Target, DUF4890 domain-containing protein from Bacteroidota: MKNTIILALFILFTAAIPAKAQNKKLNAEQKTELKQRFEDYRARLNLNPIQATEVRAIDSAYLMGLAELKKSSSGKFAKLKKFKGISADRDKKMKGVLNDTQYKQYLEFKEEMKQELKEMNQKQ
Starting nanobody, numbered sequentially from its first residue: DVQLQESGGGLVQAGGSLRLSCAASGSISSFRAVGWWRQAPGKEREFVARILNNGRTILADSVKGRFTISIDSAENTLALQMNRLKPEDTAVYYCFARKLLSYWGQGTQVTVSS

Predicted structure:
Amino acid sequence: MKNTIILALFILFTAAIPAKAQNKKLNAEQKTELKQRFEDYRARLNLNPIQATEVRAIDSAYLMGLAELKKSSSGKFAKLKKFKGISADRDKKMKGVLNDTQYKQYLEFKEEMKQELKEMNQKQ
Amino acid sequence: DVQLQESGGGLVQAGGSLRLSCAASGSISSFRAVGWWRQAPGKEREFVARILNNGRTILADSVKGRFTISIDSAENTLALQMNRLKPEDTAVYYCFARKLLSYWGQGTQVTVSS
Repeated sequence: MKNTIILALFILFTAAIPAKAQNKKLNAEQKTELKQRFEDYRARLNLNPIQATEVRAIDSAYLMGLAELKKSSSGKFAKLKKFKGISADRDKKMKGVLNDTQYKQYLEFKEEMKQELKEMNQKQ
Repeated sequence: DVQLQESGGGLVQAGGSLRLSCAASGSISSFRAVGWWRQAPGKEREFVARILNNGRTILADSVKGRFTISIDSAENTLALQMNRLKPEDTAVYYCFARKLLSYWGQGTQVTVSS
């Protein structure tokens, strides 16, 4: 779940944004800032070793689901519906692994990433 | 709506020390992270150090062992203690703060002469 997973999550997060936004390139500063937000979120979770293993597995399955969706020939609305399902499944699994405080932090991280990607897209 | 103001920059000889401060208009404890970036002439801004709202610190590899980042909650200020300064530390140093968005100060010049 190291730098490769962080980069893959960054790429796949842009798939949840409108196609126009997906065509914009992020500069090196923006990529570093997104990577730091991900690193900081994980540091705040204070996962025990069992949770760390399970979170890694949940996020791997999420990334695989998003990668399959990106390769799909489905239309825009079908892809959005499938994305919402993949995201909801991740949330449900995280709720089973994380305690209430950790799960709140996870949800705040999702909102933080969404807003930052939106702002970076608009500033480009 | 968030205002950050750096101070403490200046000219120092290699091997010397400087302490930067950053005052914030809002409570520093309300941010998820606060820290420092720097920009040398002709280069992109680069990360220096940050401290998280749970107290954890992260420093760039190039400054580990030489720089220390801290928060004074009573003064509502962020500090960067820079020791054993090198000419390659010459840059404008920017304070930053993160919530949902990132906020930046105007910067303070640090010049390290050989």

Everything said here about structure and binding comes from computational prediction; none of it has been measured.

The first round makes two substitutions in the starting nanobody, Arg32Lys in CDR1 and Arg50Tyr in CDR2. Arg32Lys/Arg50Tyr is probably a much worse binder, as modelled, so the starting design remains the incumbent. There, binder Arg32 packs on the target's Arg44 despite the like charge and forms salt bridges with its Glu108 and Glu112. Binder Arg50 packs on the target's Gln36 and Asp40 and forms salt bridges with Glu39 and Asp40. The variant has no reliable placement, so its new contacts can't be read. One likely factor is that Tyr50 has no positive charge to offer the two acids.

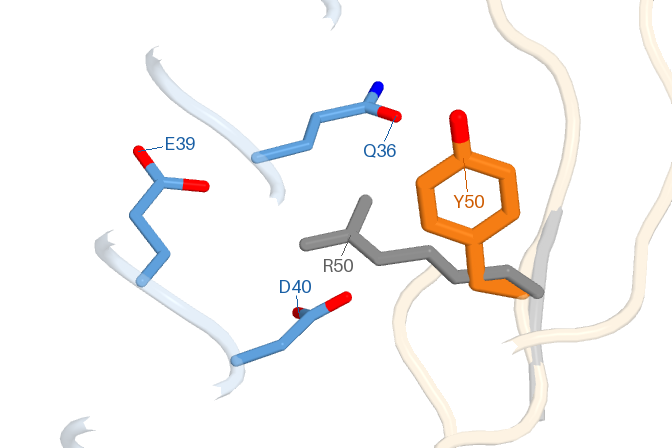
Close-up of Arg50Tyr laid onto the earlier design's pose, with the old side chain gray, the new one orange and the target's Gln36, Glu39 and Asp40 blue. The close-ups each come from a single predicted structure, whose polar contacts are dashed; the description keeps to bonds found in a majority of the models.

The next round pairs Leu52Asn in CDR2 with Arg98Lys in CDR3. In this binder, Leu52Asn/Arg98Lys is predicted to reduce binding severely, and the incumbent stands. Binder Leu52 packs on the target's Asp40. Binder Arg98 packs on the target's Glu33, Gln36 and Arg37, with a salt bridge to Glu33 and a hydrogen bond to Gln36. After the change, the model can't settle on how the nanobody sits. Lys98 keeps the positive charge, so charge alone doesn't account for the loss, and the pair leaves the two effects tangled.

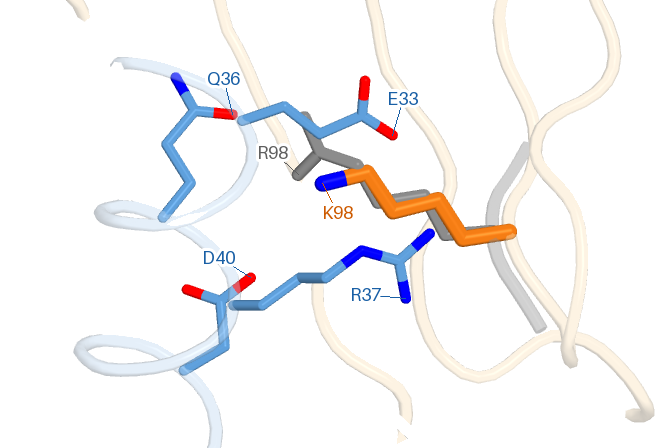
Close-up of Arg98Lys laid onto the earlier design's pose, with the target's Glu33, Gln36, Arg37 and Asp40.

Arg98Glu and Ser102Asp, both in CDR3, come next. Arg98Glu/Ser102Asp is predicted to be strongly unfavorable for binding, and neither substitution is kept. In the incumbent, binder Arg98 has its salt bridge with the target's Glu33, while binder Ser102 hydrogen-bonds to Glu33 and Arg37. The altered loop yields no dependable pose. A plausible reason is charge: both substitutions bring a negative side chain to a region where the target already presents Glu33.

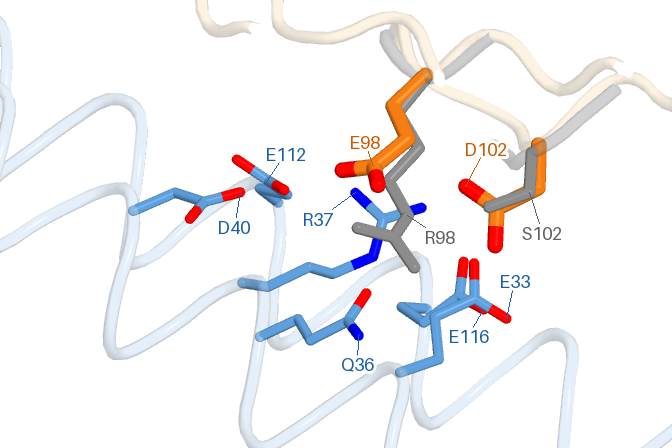
Close-up of Arg98Glu/Ser102Asp laid onto the earlier design's pose, with the target's Glu33, Gln36, Arg37, Asp40, Glu112 and Glu116.

This round stays in CDR2, with Arg50Phe and Arg56Tyr. For Arg50Phe/Arg56Tyr, the predicted direction of binding is sharply downward, and the incumbent is unchanged. Binder Arg50 is again the residue that bridges to the target's Glu39 and Asp40, whereas binder Arg56 only packs on Ala43. The model gives no trustworthy arrangement for either aromatic replacement. Phe50 can't form a salt bridge, which probably hurts, but the contribution of Tyr56 can't be separated from it.

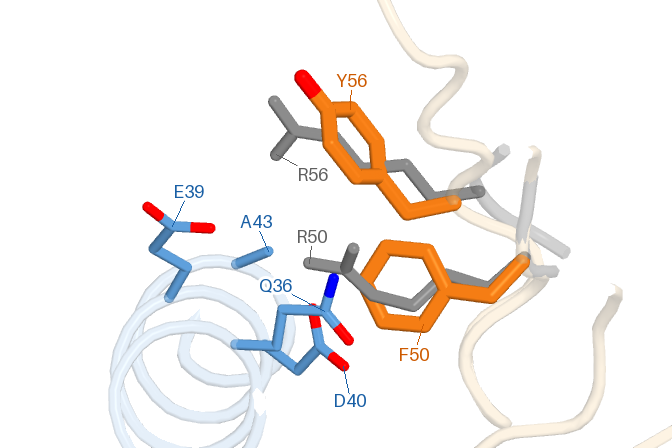
Close-up of Arg50Phe/Arg56Tyr laid onto the earlier design's pose, with the target's Gln36, Glu39, Asp40 and Ala43.

Now Asn53Asp in CDR2 is combined with Ser102Arg in CDR3. The predicted verdict on Asn53Asp/Ser102Arg is improved binding, and both substitutions are carried forward in a new incumbent. Binder Asn53 had only a marginal contact with the target's Arg44; Asp53 forms a salt bridge with it. Binder Ser102 gives up its hydrogen bonds to the target's Glu33 and Arg37, and Arg102 instead packs on Glu33 and pairs with it. Binder Arg98 loses its own salt bridge to Glu33, and Arg32 loses the one to Glu108. The likely benefit is opposite charges meeting at both new side chains, though the round doesn't show which matters more.

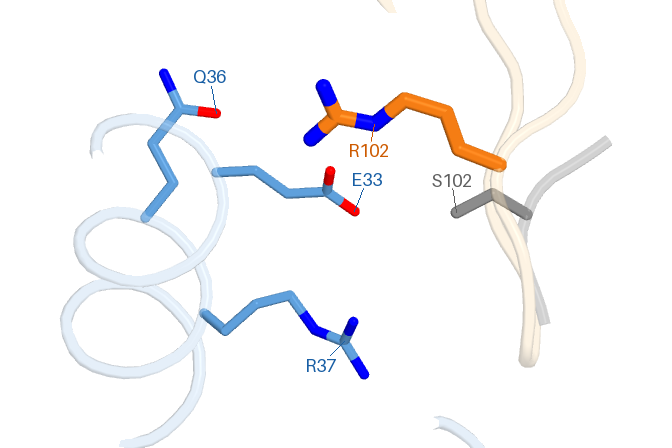
Close-up of Ser102Arg, with the target's Glu33, Gln36 and Arg37.

On this incumbent, the substitutions are Arg50Gly in CDR2 and Arg98Thr in CDR3. Arg50Gly/Arg98Thr is probably a far worse binder by prediction, and the incumbent holds. Binder Arg50 still bridges to the target's Glu39 and Asp40. Binder Arg98 now packs on Arg37, lies near the like charges of Arg37 and Arg44, and forms a salt bridge with Asp40. With the replacements, the complex is no longer placed with any certainty. Neither Gly nor Thr carries a charge, so the salt bridges to the target's acids can't be kept, which may explain the drop.

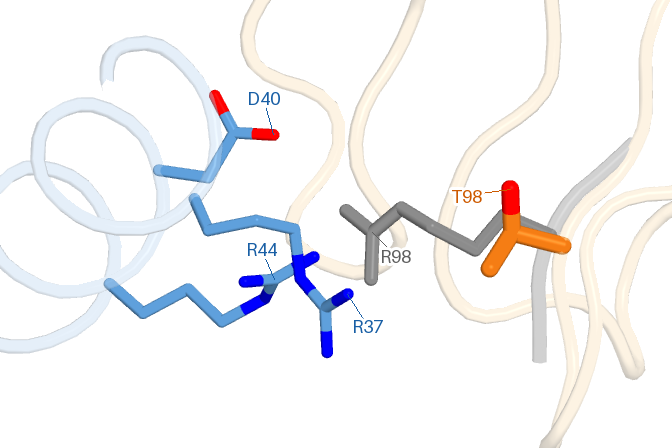
Close-up of Arg98Thr laid onto the earlier design's pose, with the target's Arg37, Asp40 and Arg44.

Leu52Lys in CDR2 and Arg98Lys in CDR3 are the next pair. In this binder, Leu52Lys/Arg98Lys is predicted to reduce binding by a large margin, so nothing is adopted. Binder Leu52 packs on the target's Asp40, the same acid that binder Arg98 pairs with. The variant's position on the target is too uncertain to interpret. Both lysines carry a charge that should suit Asp40, so the lost contacts don't explain this result.

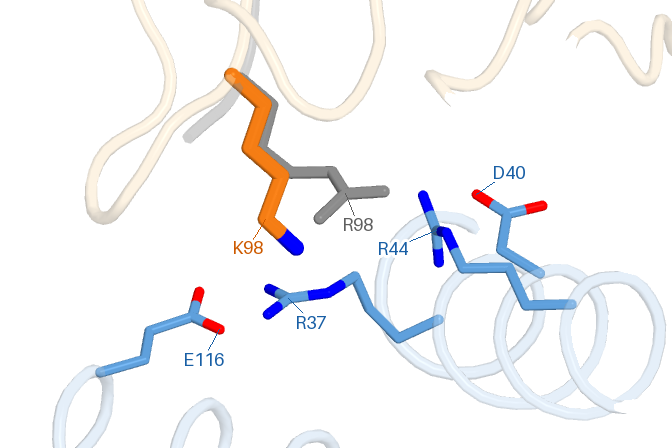
Close-up of Arg98Lys laid onto the earlier design's pose, with the target's Arg37, Asp40, Arg44 and Glu116.

Ala33Phe in CDR1 and Arg50Lys in CDR2 follow. Ala33Phe/Arg50Lys is predicted to be unfavorable for binding, and the incumbent remains. Binder Ala33 makes at most a glancing contact with the target's Arg44, while binder Arg50 packs on Gln36 and bridges to Glu39 and Asp40. No firm contacts can be assigned to either new side chain. Lys50 retains the positive charge, so the much larger Phe33 may be part of the problem, but the pairing prevents a clean answer.

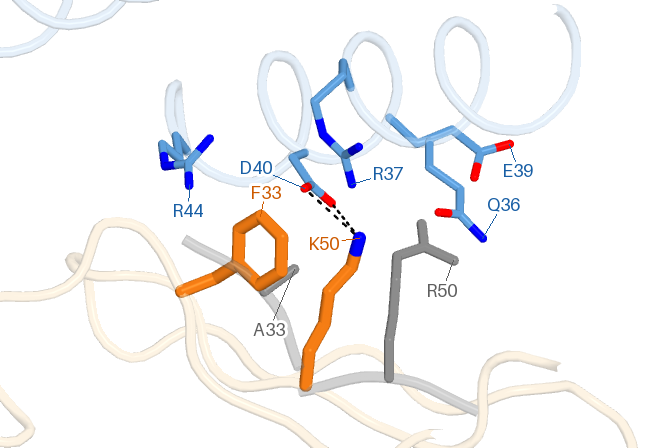
Close-up of Ala33Phe/Arg50Lys, with the target's Gln36, Arg37, Glu39, Asp40 and Arg44.

The substitutions this time are Arg32Asp in CDR1 and Leu52Tyr in CDR2. For Arg32Asp/Leu52Tyr, the predicted direction is steeply downward, and the incumbent is retained. Binder Arg32 packs on the target's Arg44, hydrogen-bonds to it through its backbone, and forms a salt bridge with Glu112; binder Leu52 packs on Asp40. The modelled variant doesn't dock consistently. Asp32 would bring a negative charge toward Glu112, a likely penalty, though Tyr52 could contribute as well.

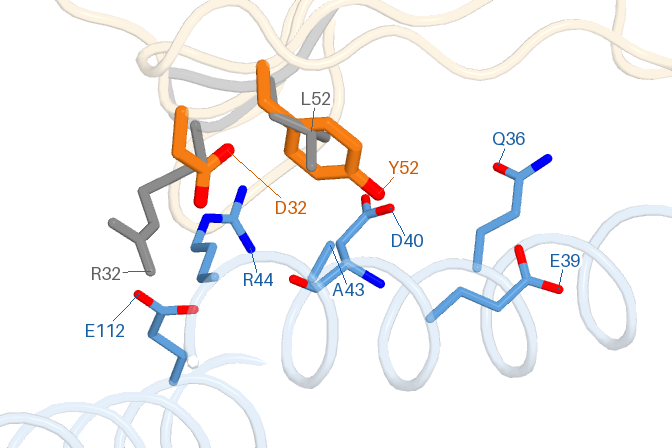
Close-up of Arg32Asp/Leu52Tyr laid onto the earlier design's pose, with the target's Gln36, Glu39, Asp40, Ala43, Arg44 and Glu112.

Asp53Asn in CDR2, which restores the starting residue, is joined by Leu100Phe in CDR3. The predicted verdict on Asp53Asn/Leu100Phe is reduced binding, and Asp53 and Leu100 both stay. Binder Asp53 has its salt bridge with the target's Arg44; Asn53 holds no lasting contact. Binder Leu100 packs on Glu112, Gln115, Glu116 and Glu119, but Phe100 packs only on Glu112. Binder Arg32 also loses its backbone hydrogen bond to Arg44. Loss of the charge on Asp53 is a reasonable partial explanation, alongside the thinner packing at position 100.

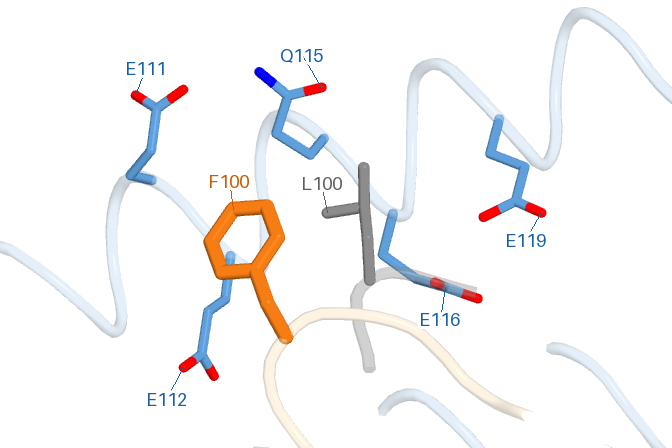
Close-up of Leu100Phe, with the target's Glu111, Glu112, Gln115, Glu116 and Glu119.

Arg56Trp in CDR2 and Leu100Lys in CDR3 make up the following round. Arg56Trp/Leu100Lys is probably a neutral change, according to the model, and the incumbent is kept. Trp56 packs on the target's Ala43 just as binder Arg56 does. Lys100 gives up the packing of Leu100 on Glu112, Gln115, Glu116 and Glu119; it packs on Glu111 and makes a backbone hydrogen bond to Arg37. Elsewhere, binder Arg32 gains a salt bridge with Glu108 and binder Arg98 one with Glu33. Those added charge pairs may offset the lost packing.

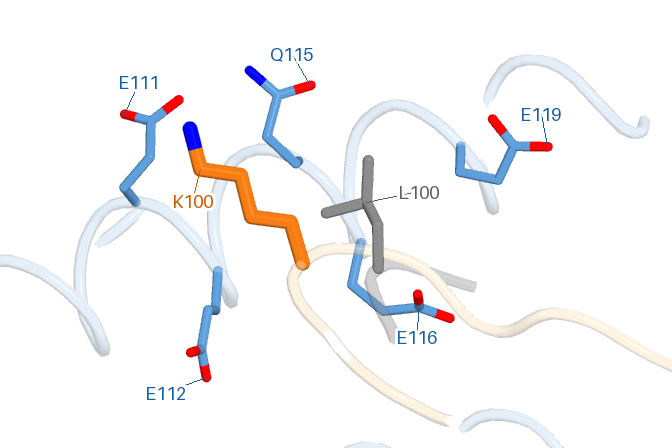
Close-up of Leu100Lys, with the target's Glu111, Glu112, Gln115, Glu116 and Glu119.

Two larger aromatic residues are introduced next, Leu52Phe in CDR2 and Leu100Trp in CDR3. In this binder, Leu52Phe/Leu100Trp is predicted to reduce binding greatly, so both leucines remain. Binder Leu52 packs on the target's Asp40, and binder Leu100 covers Glu112, Gln115, Glu116 and Glu119. With both replaced, the prediction offers no convincing binding mode. Size is a possible cause, since both newcomers are bulkier than Leu, but the round can't say which one does the damage.

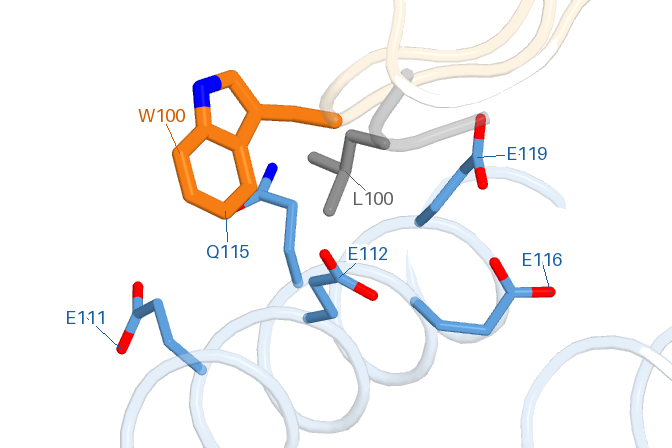
Close-up of Leu100Trp, with the target's Glu111, Glu112, Gln115, Glu116 and Glu119.

Both substitutions now fall in CDR3: Arg98Asp and Leu100Lys. Arg98Asp/Leu100Lys is predicted to be unfavorable for binding, and the incumbent goes on unaltered. Binder Arg98 had a salt bridge with the target's Asp40 and like-charged neighbors in Arg37 and Arg44. Asp98 reverses this, pairing with Arg37 but lying near the like charge of Asp40. Lys100 has only faint contact with Arg37 and Glu116, and binder Arg102 loses its salt bridge with Glu33. Binder Arg32 does regain a salt bridge with Glu108, and binder Trp37 packs on Glu33. The lost packing and the Asp98–Asp40 repulsion probably outweigh these gains.

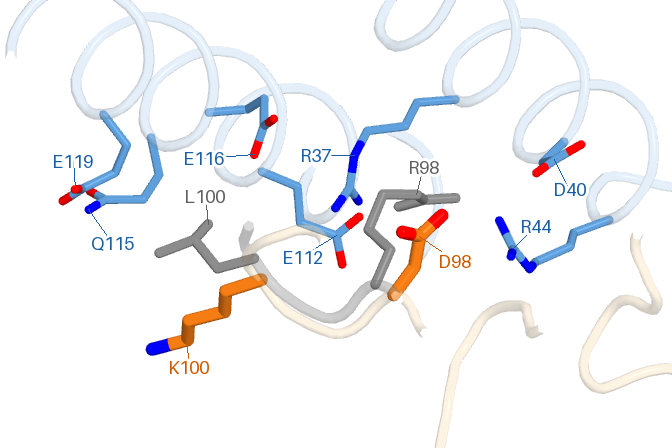
Close-up of Arg98Asp/Leu100Lys, with the target's Arg37, Asp40, Arg44, Glu112, Gln115, Glu116 and Glu119.

The same loop is altered again, with Leu100Pro and Arg102Phe. For Leu100Pro/Arg102Phe, the predicted direction is downward, and neither is adopted. Pro100 makes a backbone hydrogen bond to the target's Arg37 but loses all the packing of binder Leu100 on Glu112, Gln115, Glu116 and Glu119. Phe102 still packs on Glu33, yet the salt bridge made by binder Arg102 is gone. An uncharged ring can't replace that charge pair, which probably accounts for some of the loss.

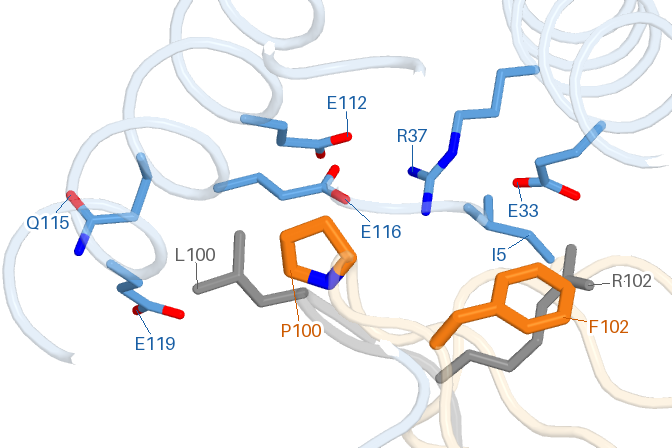
Close-up of Leu100Pro/Arg102Phe, with the target's Ile5, Glu33, Arg37, Glu112, Gln115, Glu116 and Glu119.

This round takes Arg32Asn in CDR1 together with Arg56Ile in CDR2. The predicted verdict on Arg32Asn/Arg56Ile is improved binding, and both enter the new incumbent. Binder Arg32 had a salt bridge with the target's Glu112 but sat near the like charge of Arg44. Asn32 packs on Arg44 and hydrogen-bonds to both residues. Ile56 packs on Ala43, as Arg56 did. Nearby, binder Leu52 and Asn54 now pack on Arg44, and Asn54 hydrogen-bonds to the backbone of Ala43. Binder Leu100 loses its packing on Glu116. Relief of the Arg–Arg repulsion is a likely contributor, but Ile56 may share in the gain.

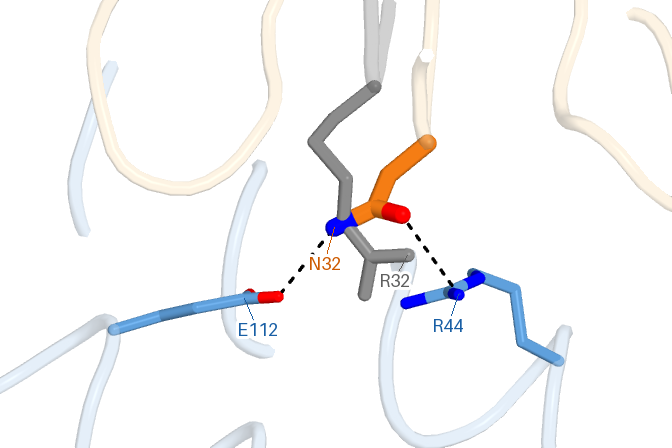
Close-up of Arg32Asn, with the target's Arg44 and Glu112.

Arg98Tyr and Leu100Val, both in CDR3, are tried on that design. Arg98Tyr/Leu100Val is probably a better binder in the model's estimate, and both are carried forward. Binder Arg98 packed on the target's Arg37 despite the like charge and formed a salt bridge with Asp40. Tyr98 keeps the packing and replaces the salt bridge with a hydrogen bond to Asp40. Val100 keeps the backbone hydrogen bond to Arg37 and the packing on Glu112 and Gln115, losing only Glu111. Binder Lys99 gains a salt bridge with Glu112, while Asn54 no longer packs on Arg44. Removing a positive charge from beside Arg37 probably helps, though Val100 can't be excluded as a cause.

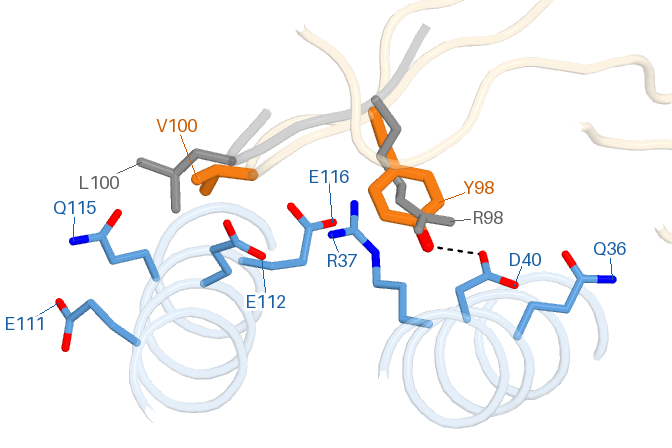
Close-up of Arg98Tyr/Leu100Val, with the target's Gln36, Arg37, Asp40, Glu111, Glu112, Gln115 and Glu116.

Asn32Leu in CDR1 and Asn54Gln in CDR2 are next. In this binder, Asn32Leu/Asn54Gln is predicted to reduce binding, and both asparagines are retained. Binder Asn32 hydrogen-bonds to the target's Arg44 and Glu112; Leu32 packs on Arg44 and reaches it with a backbone hydrogen bond, but loses Glu112. Binder Asn54 hydrogen-bonds to the backbone of Ala43 and to Asn46, whereas Gln54 merely packs on Arg44. Binder Leu52 and Asp53 lose packing on Arg44, and Ile56 loses Ala43. Leu32 has no polar side chain to replace the Asn32 hydrogen bonds, which is probably part of the cost.

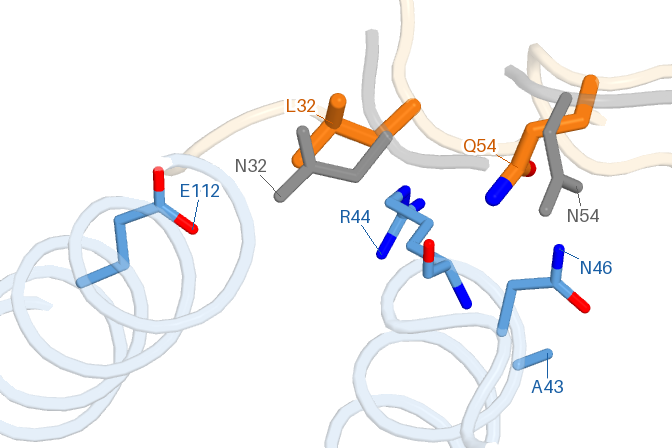
Close-up of Asn32Leu/Asn54Gln, with the target's Ala43, Arg44, Asn46 and Glu112.

Arg50Gly in CDR2 returns, this time with Tyr98His in CDR3. Arg50Gly/Tyr98His is predicted to be highly unfavorable for binding, and the incumbent stands. Binder Arg50 packs on the target's Gln36 and Asp40 and bridges to Glu39 and Asp40; binder Tyr98 packs on Arg37 and hydrogen-bonds to Asp40. The model loses track of where the variant binds. Gly50 has no side chain with which to reach the acids, a probable cause, but the effect of His98 stays hidden.

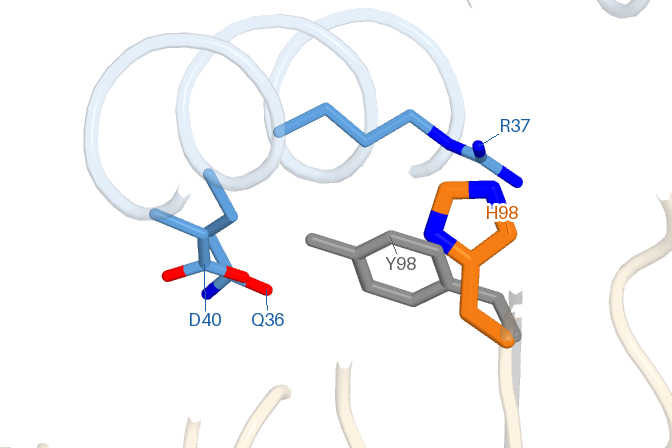
Close-up of Tyr98His laid onto the earlier design's pose, with the target's Gln36, Arg37 and Asp40.

Val100Asn and Leu101Lys, neighbors in CDR3, are then introduced. For Val100Asn/Leu101Lys, the predicted direction is strongly downward, and neither is kept. Binder Val100 packs on the target's Glu112 and Gln115 and makes a backbone hydrogen bond to Arg37; Asn100 just grazes Glu112. Binder Leu101 packs on Glu119, but Lys101 finds no stable partner. Binder Lys99 loses its backbone hydrogen bond to Arg37 and its salt bridge with Glu112, and Tyr98 trades its hydrogen bond to Asp40 for packing on Glu112. Replacing two hydrophobic side chains with polar ones probably weakens this edge of the interface.

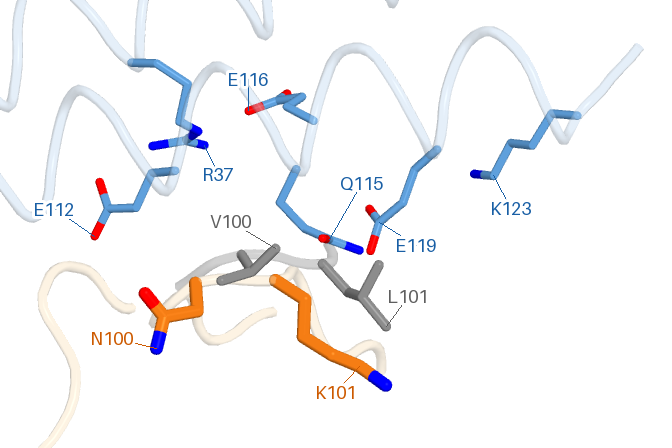
Close-up of Val100Asn/Leu101Lys, with the target's Arg37, Glu112, Gln115, Glu116, Glu119 and Lys123.

The best design overall is therefore the incumbent built with Arg98Tyr/Leu100Val. It differs from the start by Arg32Asn, Asn53Asp, Arg56Ile, Arg98Tyr, Leu100Val and Ser102Arg. It is predicted to be a far better binder than the start, with moderate confidence in its modelled interface.

Best design: DVQLQESGGGLVQAGGSLRLSCAASGSISSFNAVGWWRQAPGKEREFVARILDNGITILADSVKGRFTISIDSAENTLALQMNRLKPEDTAVYYCFAYKVLRYWGQGTQVTVSS

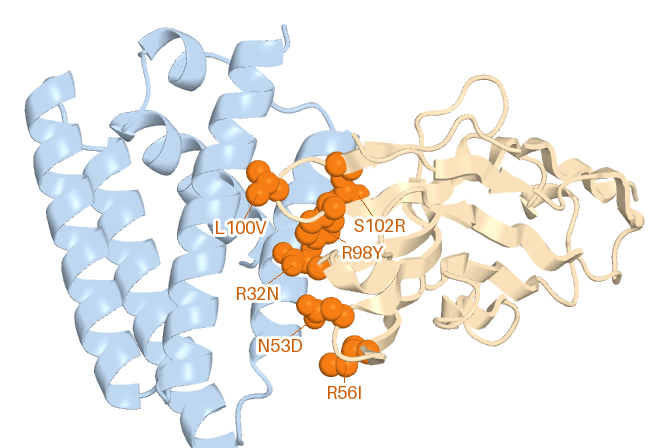
The whole final complex, with the target pale blue, the binder pale orange and the side chains that differ from the start shown as orange spheres.

This target presents a helical surface rich in acids, interrupted by Arg37 and Arg44, and the predictions favor a binder that matches charge residue by residue. At position 50 they favor Arg, facing the target's Glu39 and Asp40: Tyr, Phe, Gly and even Lys all accompany losses, though always beside a second substitution. At 102 they favor Arg opposite Glu33, and at 53 Asp opposite Arg44. These two arrived together, and later replacements of each, also made in pairs, fared worse.

Near Arg44 and Glu112, position 32 appears to want a small, neutral, polar side chain such as Asn; Lys, Asp and Leu all appear in losing pairs. At 98, Tyr can serve both Arg37 and Asp40, while Lys, Glu, Thr, Asp and His accompany losses. Leu52 is best left alone, since Asn, Lys, Tyr and Phe all coincide with large drops. Position 100 favors a compact aliphatic residue, Val or Leu. Phe, Trp, Pro and Asn there accompany losses, and Lys is neutral in one pair and worse in another. Position 56, over Ala43, looks more forgiving: Ile and Trp both pack there, although Tyr appeared in a failed pair. Asn54 and Leu101 are also worth keeping, on the evidence of one paired trial each.

What to avoid, then, is stripping the charge from Arg50, placing acids near Glu33 or Glu112, and putting bulky aromatics at 52 or 100. Because every round changed two residues, each of these lessons is a leaning of the predictions, and single substitutions would be needed to separate the effects.